# Antibody Fv mutations at the surface of a pyruvate/ketoisovalerate oxidoreductase domain

Target sequence: MKETLEIRWHGRAGQGVVTAAVTLADVLSSEKGKHVQAFPEFGAEKRGAPILAFNRISQKPIRSHSQVYYPDIVVVTDPSLLGLVDISEGAKDDAIFLMNTTFDVPLVRERLNLGKRKIYALDAYSIARHELGRAIPNVPMVAALVKILSLMDLDKFRENIKVSLAKKLRPEVVEMNLRTIDRAFNEVKEG

Starting Fv sequence: VH: QVQLQQSGPELVRPGASVKISCKASGYDLTGAIFNWVKQRPGQGLEWIGWIDSEQGDTKYNEKFKGKATLTVDKSSSTAFMQLSSLTSEDSAVYFCATQEGGQLGYWGQGTTVTVSS VL: DIVMTQAAFSNPVTLGTSASISCRSSKSAYDSTRGTLLYWYLQRPGQSPQLLIYRASNRASGVPDRFSGSGSGTDFALRISRVEAEDVGVYYCGQSEDLRFTFGTGTKLELK

Predicted complex (target, then binder):
Amino acid sequence: MKETLEIRWHGRAGQGVVTAAVTLADVLSSEKGKHVQAFPEFGAEKRGAPILAFNRISQKPIRSHSQVYYPDIVVVTDPSLLGLVDISEGAKDDAIFLMNTTFDVPLVRERLNLGKRKIYALDAYSIARHELGRAIPNVPMVAALVKILSLMDLDKFRENIKVSLAKKLRPEVVEMNLRTIDRAFNEVKEG
Amino acid sequence: QVQLQQSGPELVRPGASVKISCKASGYDLTGAIFNWVKQRPGQGLEWIGWIDSEQGDTKYNEKFKGKATLTVDKSSSTAFMQLSSLTSEDSAVYFCATQEGGQLGYWGQGTTVTVSS
Amino acid sequence: DIVMTQAAFSNPVTLGTSASISCRSSKSAYDSTRGTLLYWYLQRPGQSPQLLIYRASNRASGVPDRFSGSGSGTDFALRISRVEAEDVGVYYCGQSEDLRFTFGTGTKLELK
């Protein structure tokens, strides 16, 4: 088990990629002994442009603030990026990929030369459309990541996300997000 | 808080096409899902379909496949519906509505389409 | 295909008294994850529809507490206590299964 897990998020500006990384950090930081960073790549300001966000997760204080060059985990929040940017750049040989896509995973593996790395997928846009009424992949992708990395059990994750979201959102919207989390937990699959 | 402004009334001839618009404003509408609903004079509400403004994915009521084509301009939060091969049966008020959860919480003012020779 | 059945007119009511509007669905509106996907809308004369009730019994934001929804399975009702003149209009029930929306035929609220 690595002392510090490093996560690189690939998304598009305006789609809440940074918010996803921040949400993960907020939820995990309520756990004693966990130290979590979340930060964007500087300079990505055009709406729709490919952008990066990052997390570091450790049981020890994290002093580094550099970009994540060699991620343990690569998250792709928009399927249009799978042929547009090099999502494998710097990724470790044992890196795990989590993708918001309905594309055939064996085909994606071959076309992007991902080798024997683990690849997980879900249709986060469909989940968000049904449960939130908005095609925003943030919460389903965070939930899927928590599941595949076993960062927290579902009940604890639900409670932490509920507390975090209740600071900003009406109770009915919080419940929409909790249903989104449940679906993401059940629907994320290794391809 | 969400406001939906639809384009003005249309008077069109049979066999023609018409394109009506629905512009959303108020607060961040990223990923908003635009639904369209038909109401003929003195008749009830009939769901046409929806389009998501992020991916451009659509779902149609089977009755309207081939009649209605939904598109969206993501940068302006504006949805469009084109109605083709117009007949008198297409004379109606057409509403757009956006979702909150699985419900149609916000509605536009309606666009009257009149098909007349 | 789901069919939502409503009577075309309510029993006429006097201002300040109660009214009840019924809706029947050809298929259960219950979803084990999202609850009962049954909604009520009001369309006042010359206006757009407005959401009144979601998930069978929850009032939408800004809807007075004299509106209440009840029912389960296939049989649903909207109750309006202390009917006001502004409550005149057509009431539609609706449902959404897999984000496919179906509306009832509408019930016109009549005053004596």
């Amino acid at each position: 088990m690595k002392e510090t897990l490093e996560i690189r998020w690939h998304g598009r500006a305006g789609q809440g990629v940074v918010t996803a990384a921040v949400t993960l950090a907020d939820v995990l930081s309520s756990e004693k002994g966990k130290h979590v960073q979340a930060f964007p790549e500087f300079g990505a300001e055009k709406r729709g442009a490919p952008i990066l966000a990052f997390n570091r997760i450790s049981q020890k204080p994290i002093r580094s603030h550099s970009q994540v060059y060699y991620p343990d985990i690569v998250v792709v929040t928009d399927p249009s990026l799978l042929g547009l940017v090099d999502i494998s750049e710097g990724a470790k040989d044992d890196a795990i990929f989590l993708m918001n896509t309905t594309f055939d995973v064996p085909l994606v593996r071959e076309r992007l030369n991902l080798g024997k790395r683990k690849i997980y997928a879900l249709d986060a846009y469909s989940i968000a459309r049904h449960e939130l009424g908005r095609a925003i992949p943030n919460v389903p992708m965070v939930a899927a990541l928590v599941k595949i990395l076993s960062l927290m059990d579902l009940d604890k994750f639900r409670e932490n996300i509920k507390v975090s979201l209740a600071k900003k959102l009406r109770p009915e919207v919080v419940e929409m997000n909790l249903r989104t989390i449940d679906r993401a937990f059940n629907e994320v699959k290794e391809g | 808080q969400v406001q939906l402004q639809q384009s003005g009334p249309e008077l069109v001839r049979p066999g023609a096409s018409v394109k009506i618009s629905c512009k959303a404003s108020g607060y961040d509408l990223t990923g908003a899902i635009f639904n369209w609903v038909k109401q003929r004079p003195g008749q009830g509400l009939e769901w046409i379909g929806w389009i998501d403004s992020e991916q451009g994915d659509t779902k149609y009521n089977e009755k309207f496949k081939g009649k209605a084509t939904l598109t969206v301009d993501k940068s302006s939060s504006t949805a469009f519906m084109q109605l083709s091969s117009l007949t008198s049966e297409d004379s109606a008020v057409y509403f757009c509505a956006t979702q909150e959860g699985g419900q149609l919480g916000y509605w536009g003012q309606g666009t009257t389409v009149t098909v007349s020779s | 295909d789901i069919v939502m059945t409503q009577a075309a007119f309510s029993n006429p009511v006097t201002l300040g008294t109660s009214a009840s509007i019924s809706c029947r669905s050809s298929k259960s509106a219950y979803d084990s994850t999202r609850g009962t996907l049954l909604y009520w809308y009001l369309q006042r004369p010359g206006q757009s529809p407005q959401l009144l009730i979601y998930r069978a019994s929850n009032r939408a934001s800004g809807v007075p507490d004299r509106f209440s929804g009840s029912g389960s399975g296939t049989d649903f009702a909207l109750r309006i206590s202390r009917v006001e003149a502004e409550d005149v209009g057509v009431y539609y029930c609706g449902q959404s299964e897999d984000l496919r929306f179906t509306f009832g035929t509408g019930t016109k609220l009549e005053l004596k």

The target was a pyruvate/ketoisovalerate oxidoreductase catalytic domain-containing protein from unclassified Candidatus Aminicenantes. The site centered on its helical residues Tyr125 and Arg129 to Leu132, and on the following loop, Gly133 to Ile136. Target Gln15, Asp78, Arg170, Met176 and Arg179 lay around this core. Residues are numbered sequentially along each chain, not by an antibody scheme.

All complexes were computer models, and all binding outcomes are predictions, not measurements. Each candidate was built from and compared with the best design so far, called the reference.

## Candidate 1

The mutation was asparagine in place of heavy-chain Asp28, a CDR-H1 residue with a backbone hydrogen bond to target Arg134. The candidate ranked about level with the reference and was not kept. Asn28 made the same bond, suggesting that this contact did not need a negative charge.

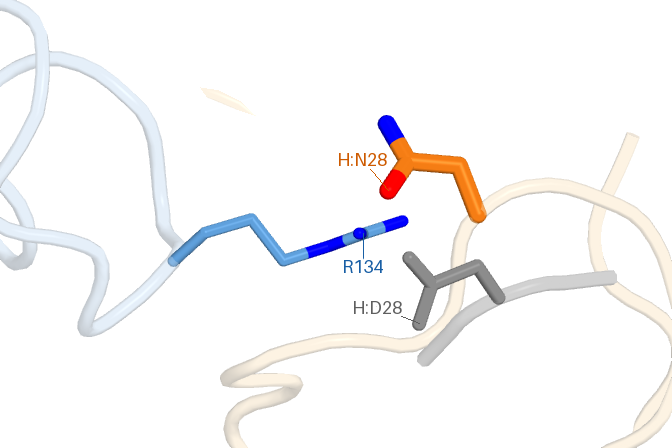
Asparagine in place of heavy-chain Asp28 near target Arg134, with the old side chain gray, the new one orange and target residues blue. In every panel, a dashed line is a polar contact in that particular model; only those that persist from model to model count as bonds in the text.

## Candidate 2

Threonine was put in place of heavy-chain Ile33 (CDR-H1), which rested against target Arg129 and Gly133, and aspartate in place of heavy-chain Gly101 (CDR-H3), whose backbone hydrogen-bonded to those of target Leu132 and Gly133. The candidate ranked far worse, and its complex could not be modeled reliably. Threonine offers less nonpolar surface, and aspartate may have crowded a close backbone pairing; either could have been responsible.

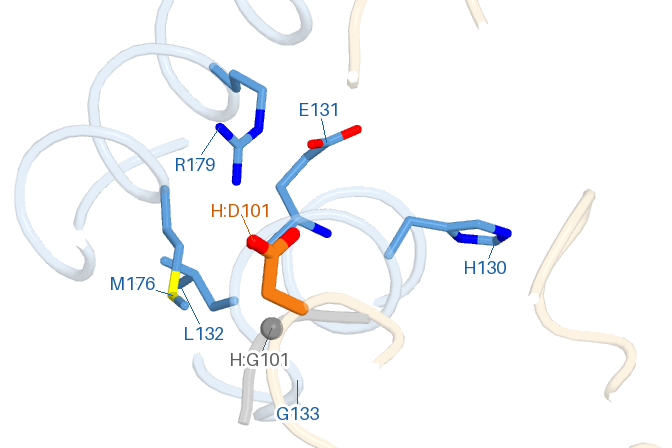
Aspartate in place of heavy-chain Gly101, overlaid on the reference pose near target Leu132 and Gly133.

## Candidate 3

This candidate had glutamate in place of heavy-chain Ile33, the neighbor of target Arg129 and Gly133. It was predicted to bind far more weakly, with no dependable binding arrangement. Despite the nearby arginine, the position appeared to need nonpolar contact, and partly burying a carboxylate is costly.

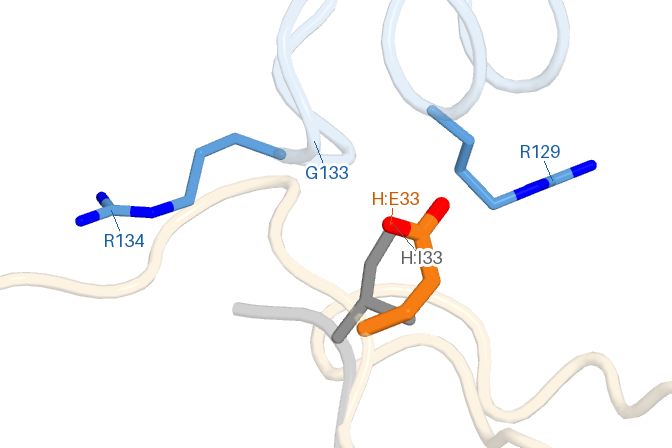
Glutamate in place of heavy-chain Ile33, overlaid on the reference pose near target Arg129, Gly133 and Arg134.

## Candidate 4

Asparagine in place of heavy-chain Asp28, the partner of target Arg134, was combined with phenylalanine in place of light-chain Arg55 (CDR-L2), which sat near the like charge of target Arg179. The pair ranked far worse and left the Fv's placement uncertain. Asn28 alone had been neutral, which pointed to Phe55. The original contacts did not explain why removing an apparent repulsion would hurt.

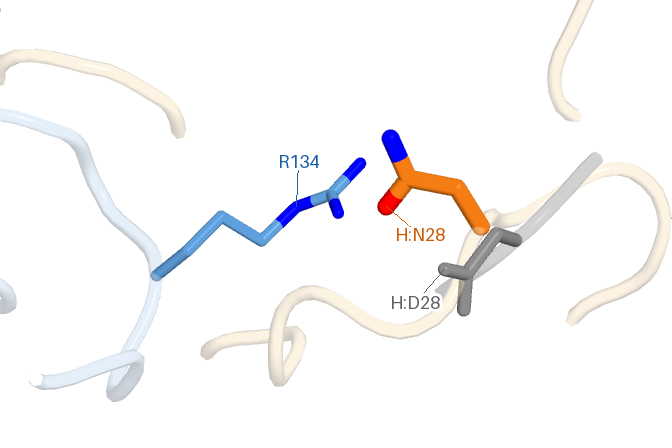
Asparagine in place of heavy-chain Asp28, overlaid on the reference pose near target Arg134.

## Candidate 5

CDR-H1 received aspartate in place of heavy-chain Gly31, which hydrogen-bonded backbone to backbone with target Ala135, and glycine in place of heavy-chain Ala32, which grazed target Arg134. A much weaker binder was expected, and no credible complex emerged. A side chain at 31 may have obstructed the backbone pairing, or glycine at 32 may have loosened the loop.

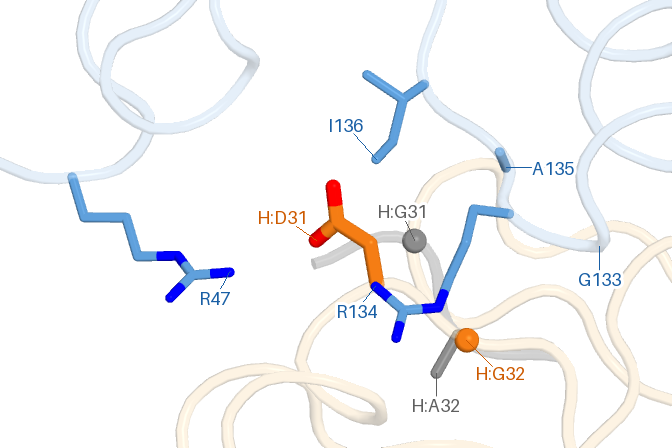
Aspartate and glycine in place of heavy-chain Gly31 and Ala32, overlaid on the reference pose near target Arg134, Ala135 and Ile136.

## Candidate 6

Tryptophan was put in place of heavy-chain Gln55 (CDR-H2), which lay against and hydrogen-bonded to target Tyr125. Asparagine was put in place of light-chain Arg34 (CDR-L1), which formed a salt bridge with target Glu131. The candidate ranked far worse, with no trustworthy docking. The bulky indole may not have fitted, or the short asparagine may not have reached the target.

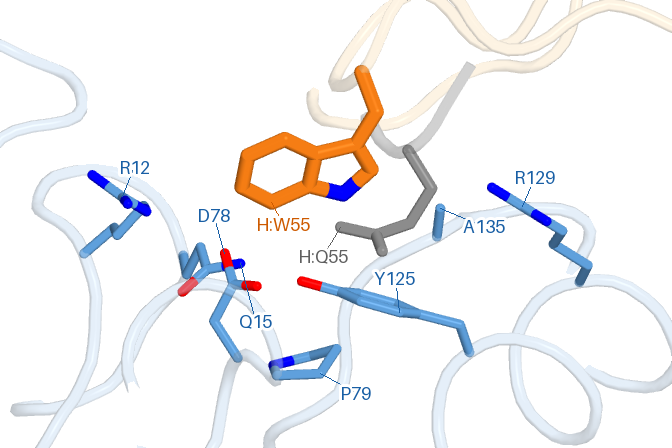
Tryptophan in place of heavy-chain Gln55, with target Gln15, Asp78 and Tyr125.

## Candidate 7

The mutation was methionine in place of heavy-chain Gln99, a CDR-H3 residue in marginal contact with target Arg129 and Gly133. The candidate was predicted to bind more tightly and became the reference. Met99 settled against Gly133, where a flexible nonpolar side chain probably suited the surface that glycine leaves exposed. The gain came despite losing the salt bridge from light-chain Arg34 to target Glu131 and the hydrogen bond from light-chain Asp98 to target His130.

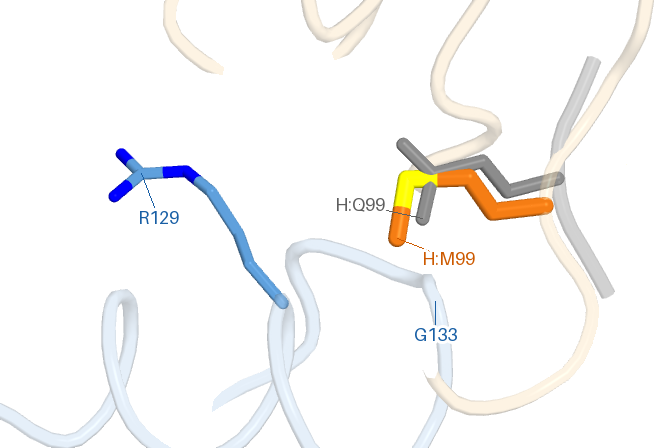
Methionine in place of heavy-chain Gln99, with target Arg129 and Gly133.

## Candidate 8

The heavy chain received serine in place of Asp28, aspartate in place of Gly101 and glutamine in place of Gly102. Asp28 had hydrogen-bonded to target Arg134 and Gly101 to target Leu132 and Gly133, while Gly102 brushed target His130. The candidate ranked far worse and could not be placed with confidence. Asp101 had now appeared in two such candidates, making it a suspect, although it was not tested alone.

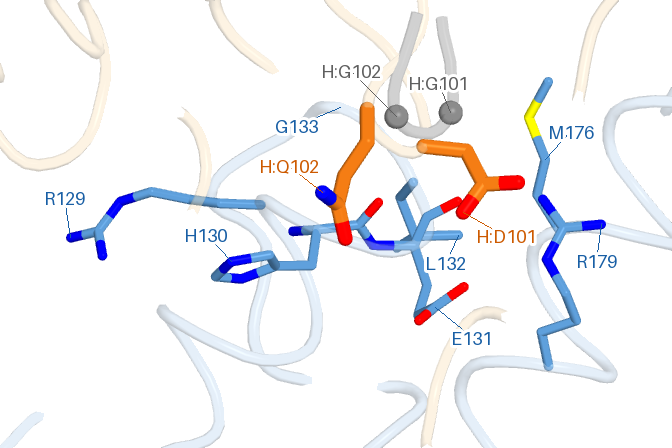
Aspartate and glutamine in place of heavy-chain Gly101 and Gly102, overlaid on the reference pose near target His130, Leu132 and Gly133.

## Candidate 9

This candidate had asparagine in place of heavy-chain Leu29, a CDR-H1 residue that only skimmed target Arg134. Predicted binding was essentially unchanged, and the reference stood. Asn29 remained peripheral, which probably explained the tolerance. The salt bridge from light-chain Arg34 to target Glu131 returned without evident benefit.

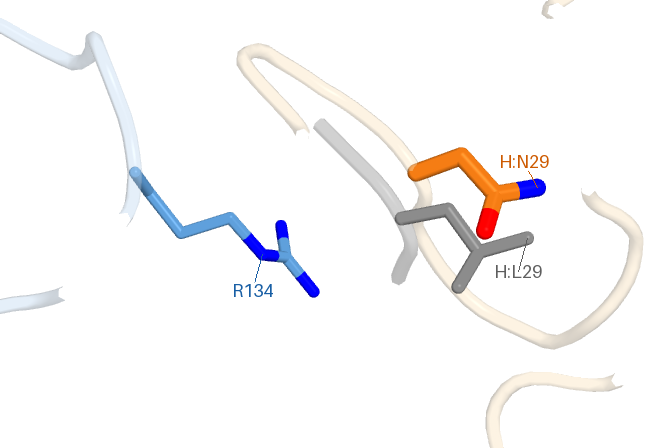
Asparagine in place of heavy-chain Leu29, with target Arg134.

## Candidate 10

The mutations were asparagine in place of heavy-chain Asp28, proline in place of heavy-chain Gly102 and isoleucine in place of light-chain Leu99 (CDR-L3). Asp28 had hydrogen-bonded to target Arg134, Gly102 had brushed target His130, and Leu99 had leaned on target Arg129 and His130. The candidate ranked better, and all three mutations were carried forward.

Asn28 and Ile99 kept their predecessors' contacts, and Pro102 lightly touched His130 and Glu131. Light-chain Arg34 and Asp98 regained their bonds to target Glu131 and His130, while heavy-chain Thr30 and Glu100 lost contact with target Ile136 and Met176, respectively. Proline may have stiffened CDR-H3, or isoleucine may have fitted the helix better, but neither was isolated.

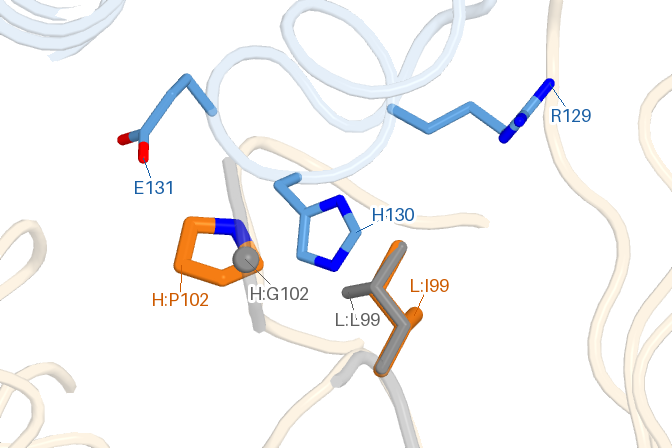
Isoleucine in place of light-chain Leu99 and proline in place of heavy-chain Gly102, with target Arg129, His130 and Glu131.

## Candidate 11

Arginine was put in place of heavy-chain Glu100, the CDR-H3 residue that formed a salt bridge with target Arg170. The result was expected to be a far weaker binder, and its model was unreliable. The charge reversal probably turned attraction to Arg170 into repulsion.

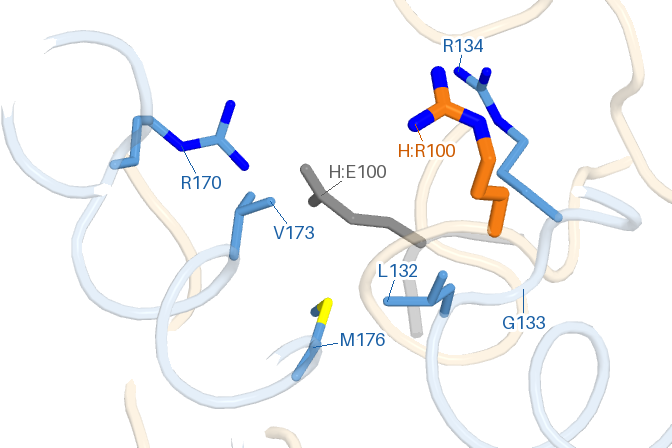
Arginine in place of heavy-chain Glu100, overlaid on the reference pose near target Arg170, Val173 and Met176.

## Candidate 12

The light chain received tyrosine in place of both Arg34 and Phe101 (CDR-L3). Arg34 had contacted target His130 and formed a salt bridge with Glu131, but lay near the like charge of target Arg183. Phe101 had no persistent target contact. Tighter binding was predicted, and the candidate became the reference.

Tyr34 lay against and hydrogen-bonded to both His130 and Arg183. Heavy-chain Thr30 and Glu100 recovered their contacts with target Ile136 and Met176. A neutral ring with a hydroxyl plausibly suited this basic patch better than arginine did. Tyr101 made no lasting target contact, though an indirect contribution could not be excluded.

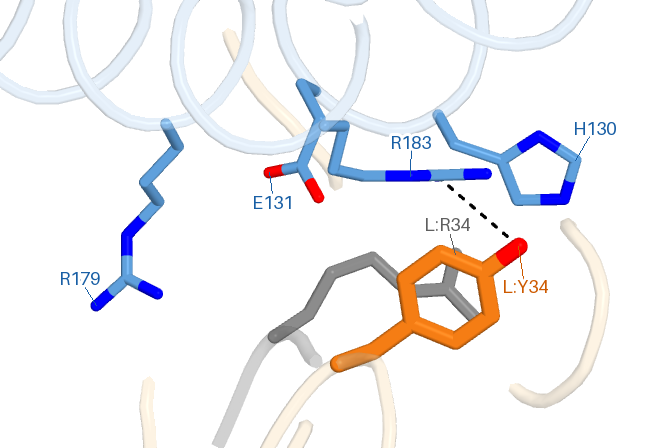
Tyrosine in place of light-chain Arg34, with target His130, Glu131 and Arg183.

## Candidate 13

This candidate had aspartate in place of heavy-chain Asn28, which hydrogen-bonded to target Arg134, and leucine in place of heavy-chain Ala32, which grazed the same arginine. It ranked about the same and was not adopted. Asp28 preserved the backbone bond, and Leu32 made fuller contact with Arg134, apparently without net benefit.

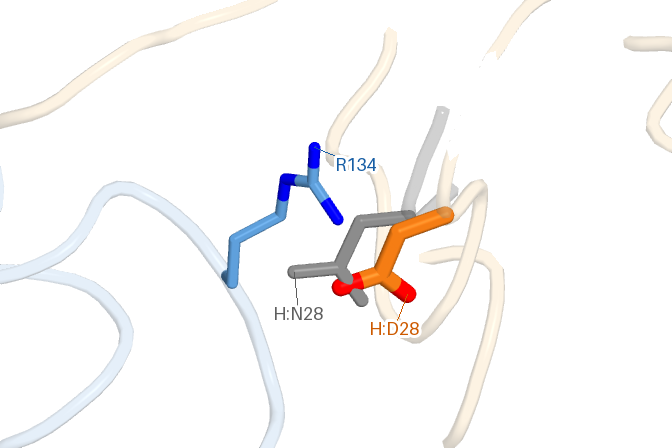
Aspartate in place of heavy-chain Asn28, with target Arg134.

## Candidate 14

Arginine in place of heavy-chain Gly105 (CDR-H3), which had no regular target contact, was paired with glutamate in place of light-chain Asp98 (CDR-L3), which hydrogen-bonded to target His130. Predicted binding hardly moved, so the reference was retained. Glu98 kept the bond, suggesting that either acid could reach His130. Arg105 approached the like charge of target Arg170 with no evident net penalty.

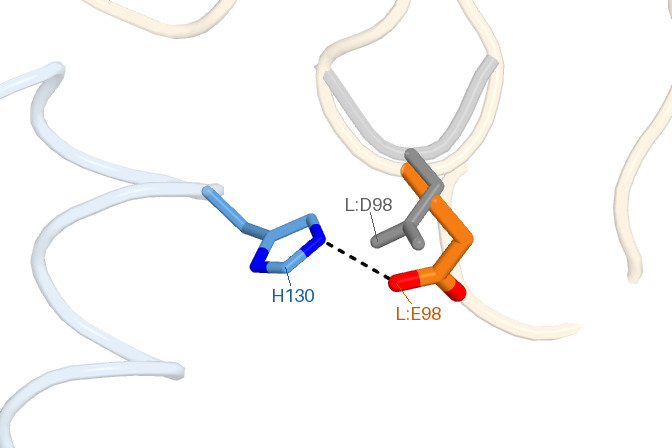
Glutamate in place of light-chain Asp98, with target His130.

## Candidate 15

The mutation was threonine in place of heavy-chain Glu100, which formed a salt bridge with target Arg170, rested on target Met176 and lay near the like charge of target Glu172. The candidate ranked worse. Thr100 still touched Met176, but the salt bridge disappeared, as did a backbone hydrogen bond between heavy-chain Thr30 and target Arg134. Together with the larger loss for arginine, this suggested that attraction to Arg170 outweighed repulsion from Glu172.

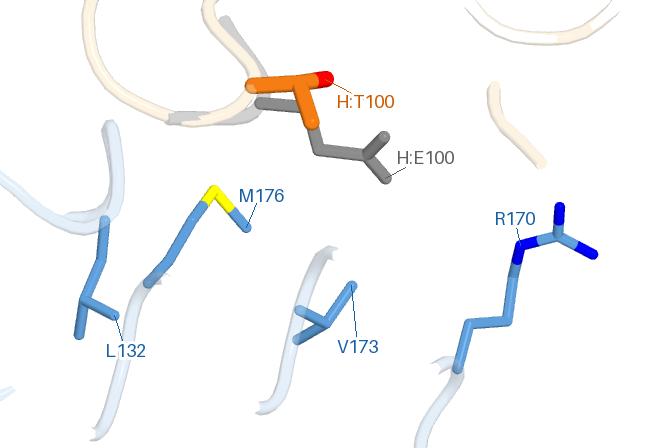
Threonine in place of heavy-chain Glu100, with target Arg170, Val173 and Met176.

## Candidate 16

The mutations were leucine in place of heavy-chain Thr30 (CDR-H1), aspartate in place of heavy-chain Glu54 (CDR-H2) and arginine in place of light-chain Ser61 (CDR-L2). Thr30 had hydrogen-bonded to target Arg134 and touched Ile136. Glu54 had hydrogen-bonded to target Gln15 and touched Tyr125, close to the acidic Asp78. Ser61 had skirted target Arg170 and Glu172.

The candidate was predicted to bind far more weakly and gave no convincing complex. Crowding by leucine, the shorter reach of aspartate and repulsion between the new arginine and Arg170 were all possible causes.

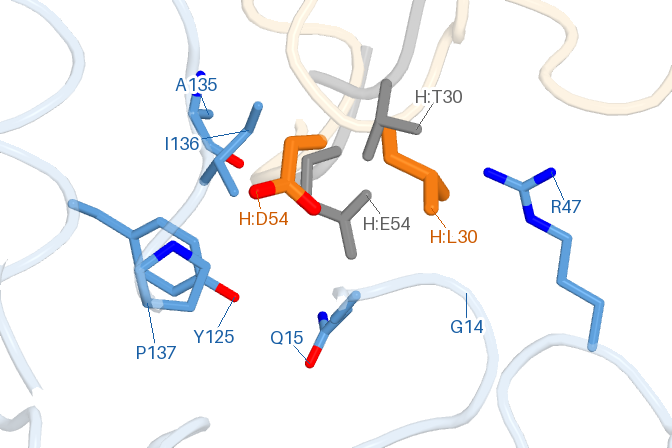
Leucine and aspartate in place of heavy-chain Thr30 and Glu54, overlaid on the reference pose near target Gln15, Tyr125 and Ile136.

## Candidate 17

Tyrosine was put in place of heavy-chain Gly101, whose backbone hydrogen-bonded to that of target Leu132. The candidate ranked far worse, and its binding mode was unresolved. This single mutation, consistent with both Asp101 candidates, suggested that the close approach left little room for a side chain or required a backbone shape favored by glycine.

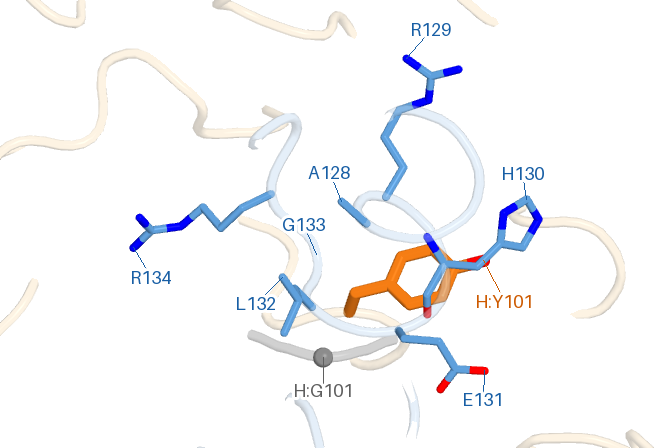
Tyrosine in place of heavy-chain Gly101, overlaid on the reference pose near target His130, Leu132 and Gly133.

## Final design

Candidate 12 was the best overall. It ranked far better than the starting Fv and had a confidently predicted interface. Its mutations were heavy-chain Asn28, Met99 and Pro102, and light-chain Tyr34, Ile99 and Tyr101.

Final Fv sequence: VH: QVQLQQSGPELVRPGASVKISCKASGYNLTGAIFNWVKQRPGQGLEWIGWIDSEQGDTKYNEKFKGKATLTVDKSSSTAFMQLSSLTSEDSAVYFCATMEGPQLGYWGQGTTVTVSS VL: DIVMTQAAFSNPVTLGTSASISCRSSKSAYDSTYGTLLYWYLQRPGQSPQLLIYRASNRASGVPDRFSGSGSGTDFALRISRVEAEDVGVYYCGQSEDIRYTFGTGTKLELK

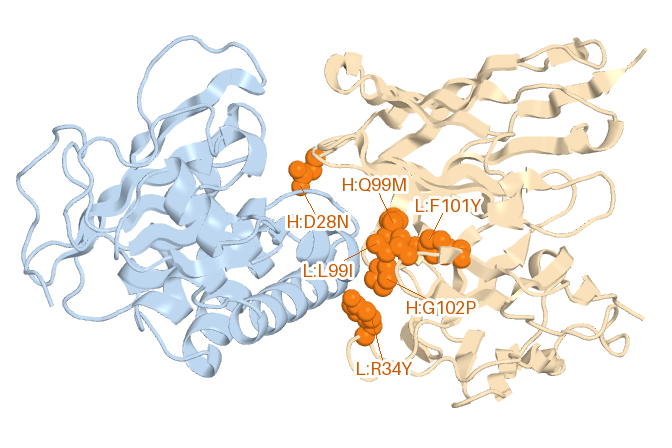
The final complex, with the target pale blue, the binder pale orange and side chains that differ from the start as orange spheres.

## What the predictions favored for this target

The predictions favored close backbone pairing with the target stretch from Leu132 to Ala135, through glycines at heavy-chain 101 and, less certainly, 31. They also favored nonpolar side chains over target Gly133, supplied by heavy-chain Ile33 and Met99.

Target arginines were met by acids: heavy-chain Glu100 for Arg170, and heavy-chain Asp52 and Asp57 for Arg129, which heavy-chain Trp50 also flanked. Those three CDR-H2 residues were never varied. Heavy-chain Glu54 and Gln55 provided polar contacts around target Gln15 and Tyr125.

On the light chain, the best design presented Tyr34 to target His130 and Arg183, an acid at 98 to His130, and an aliphatic residue at 99 to Arg129 and His130. Light-chain Arg55, which formed a salt bridge with target Glu131 in the final model, appeared worth keeping.

The predictions argued against adding a side chain at heavy-chain 101, placing an acid at heavy-chain 33, or removing or reversing the charge at heavy-chain 100. The substitutions tested alone at heavy-chain 28 and 29 made little difference.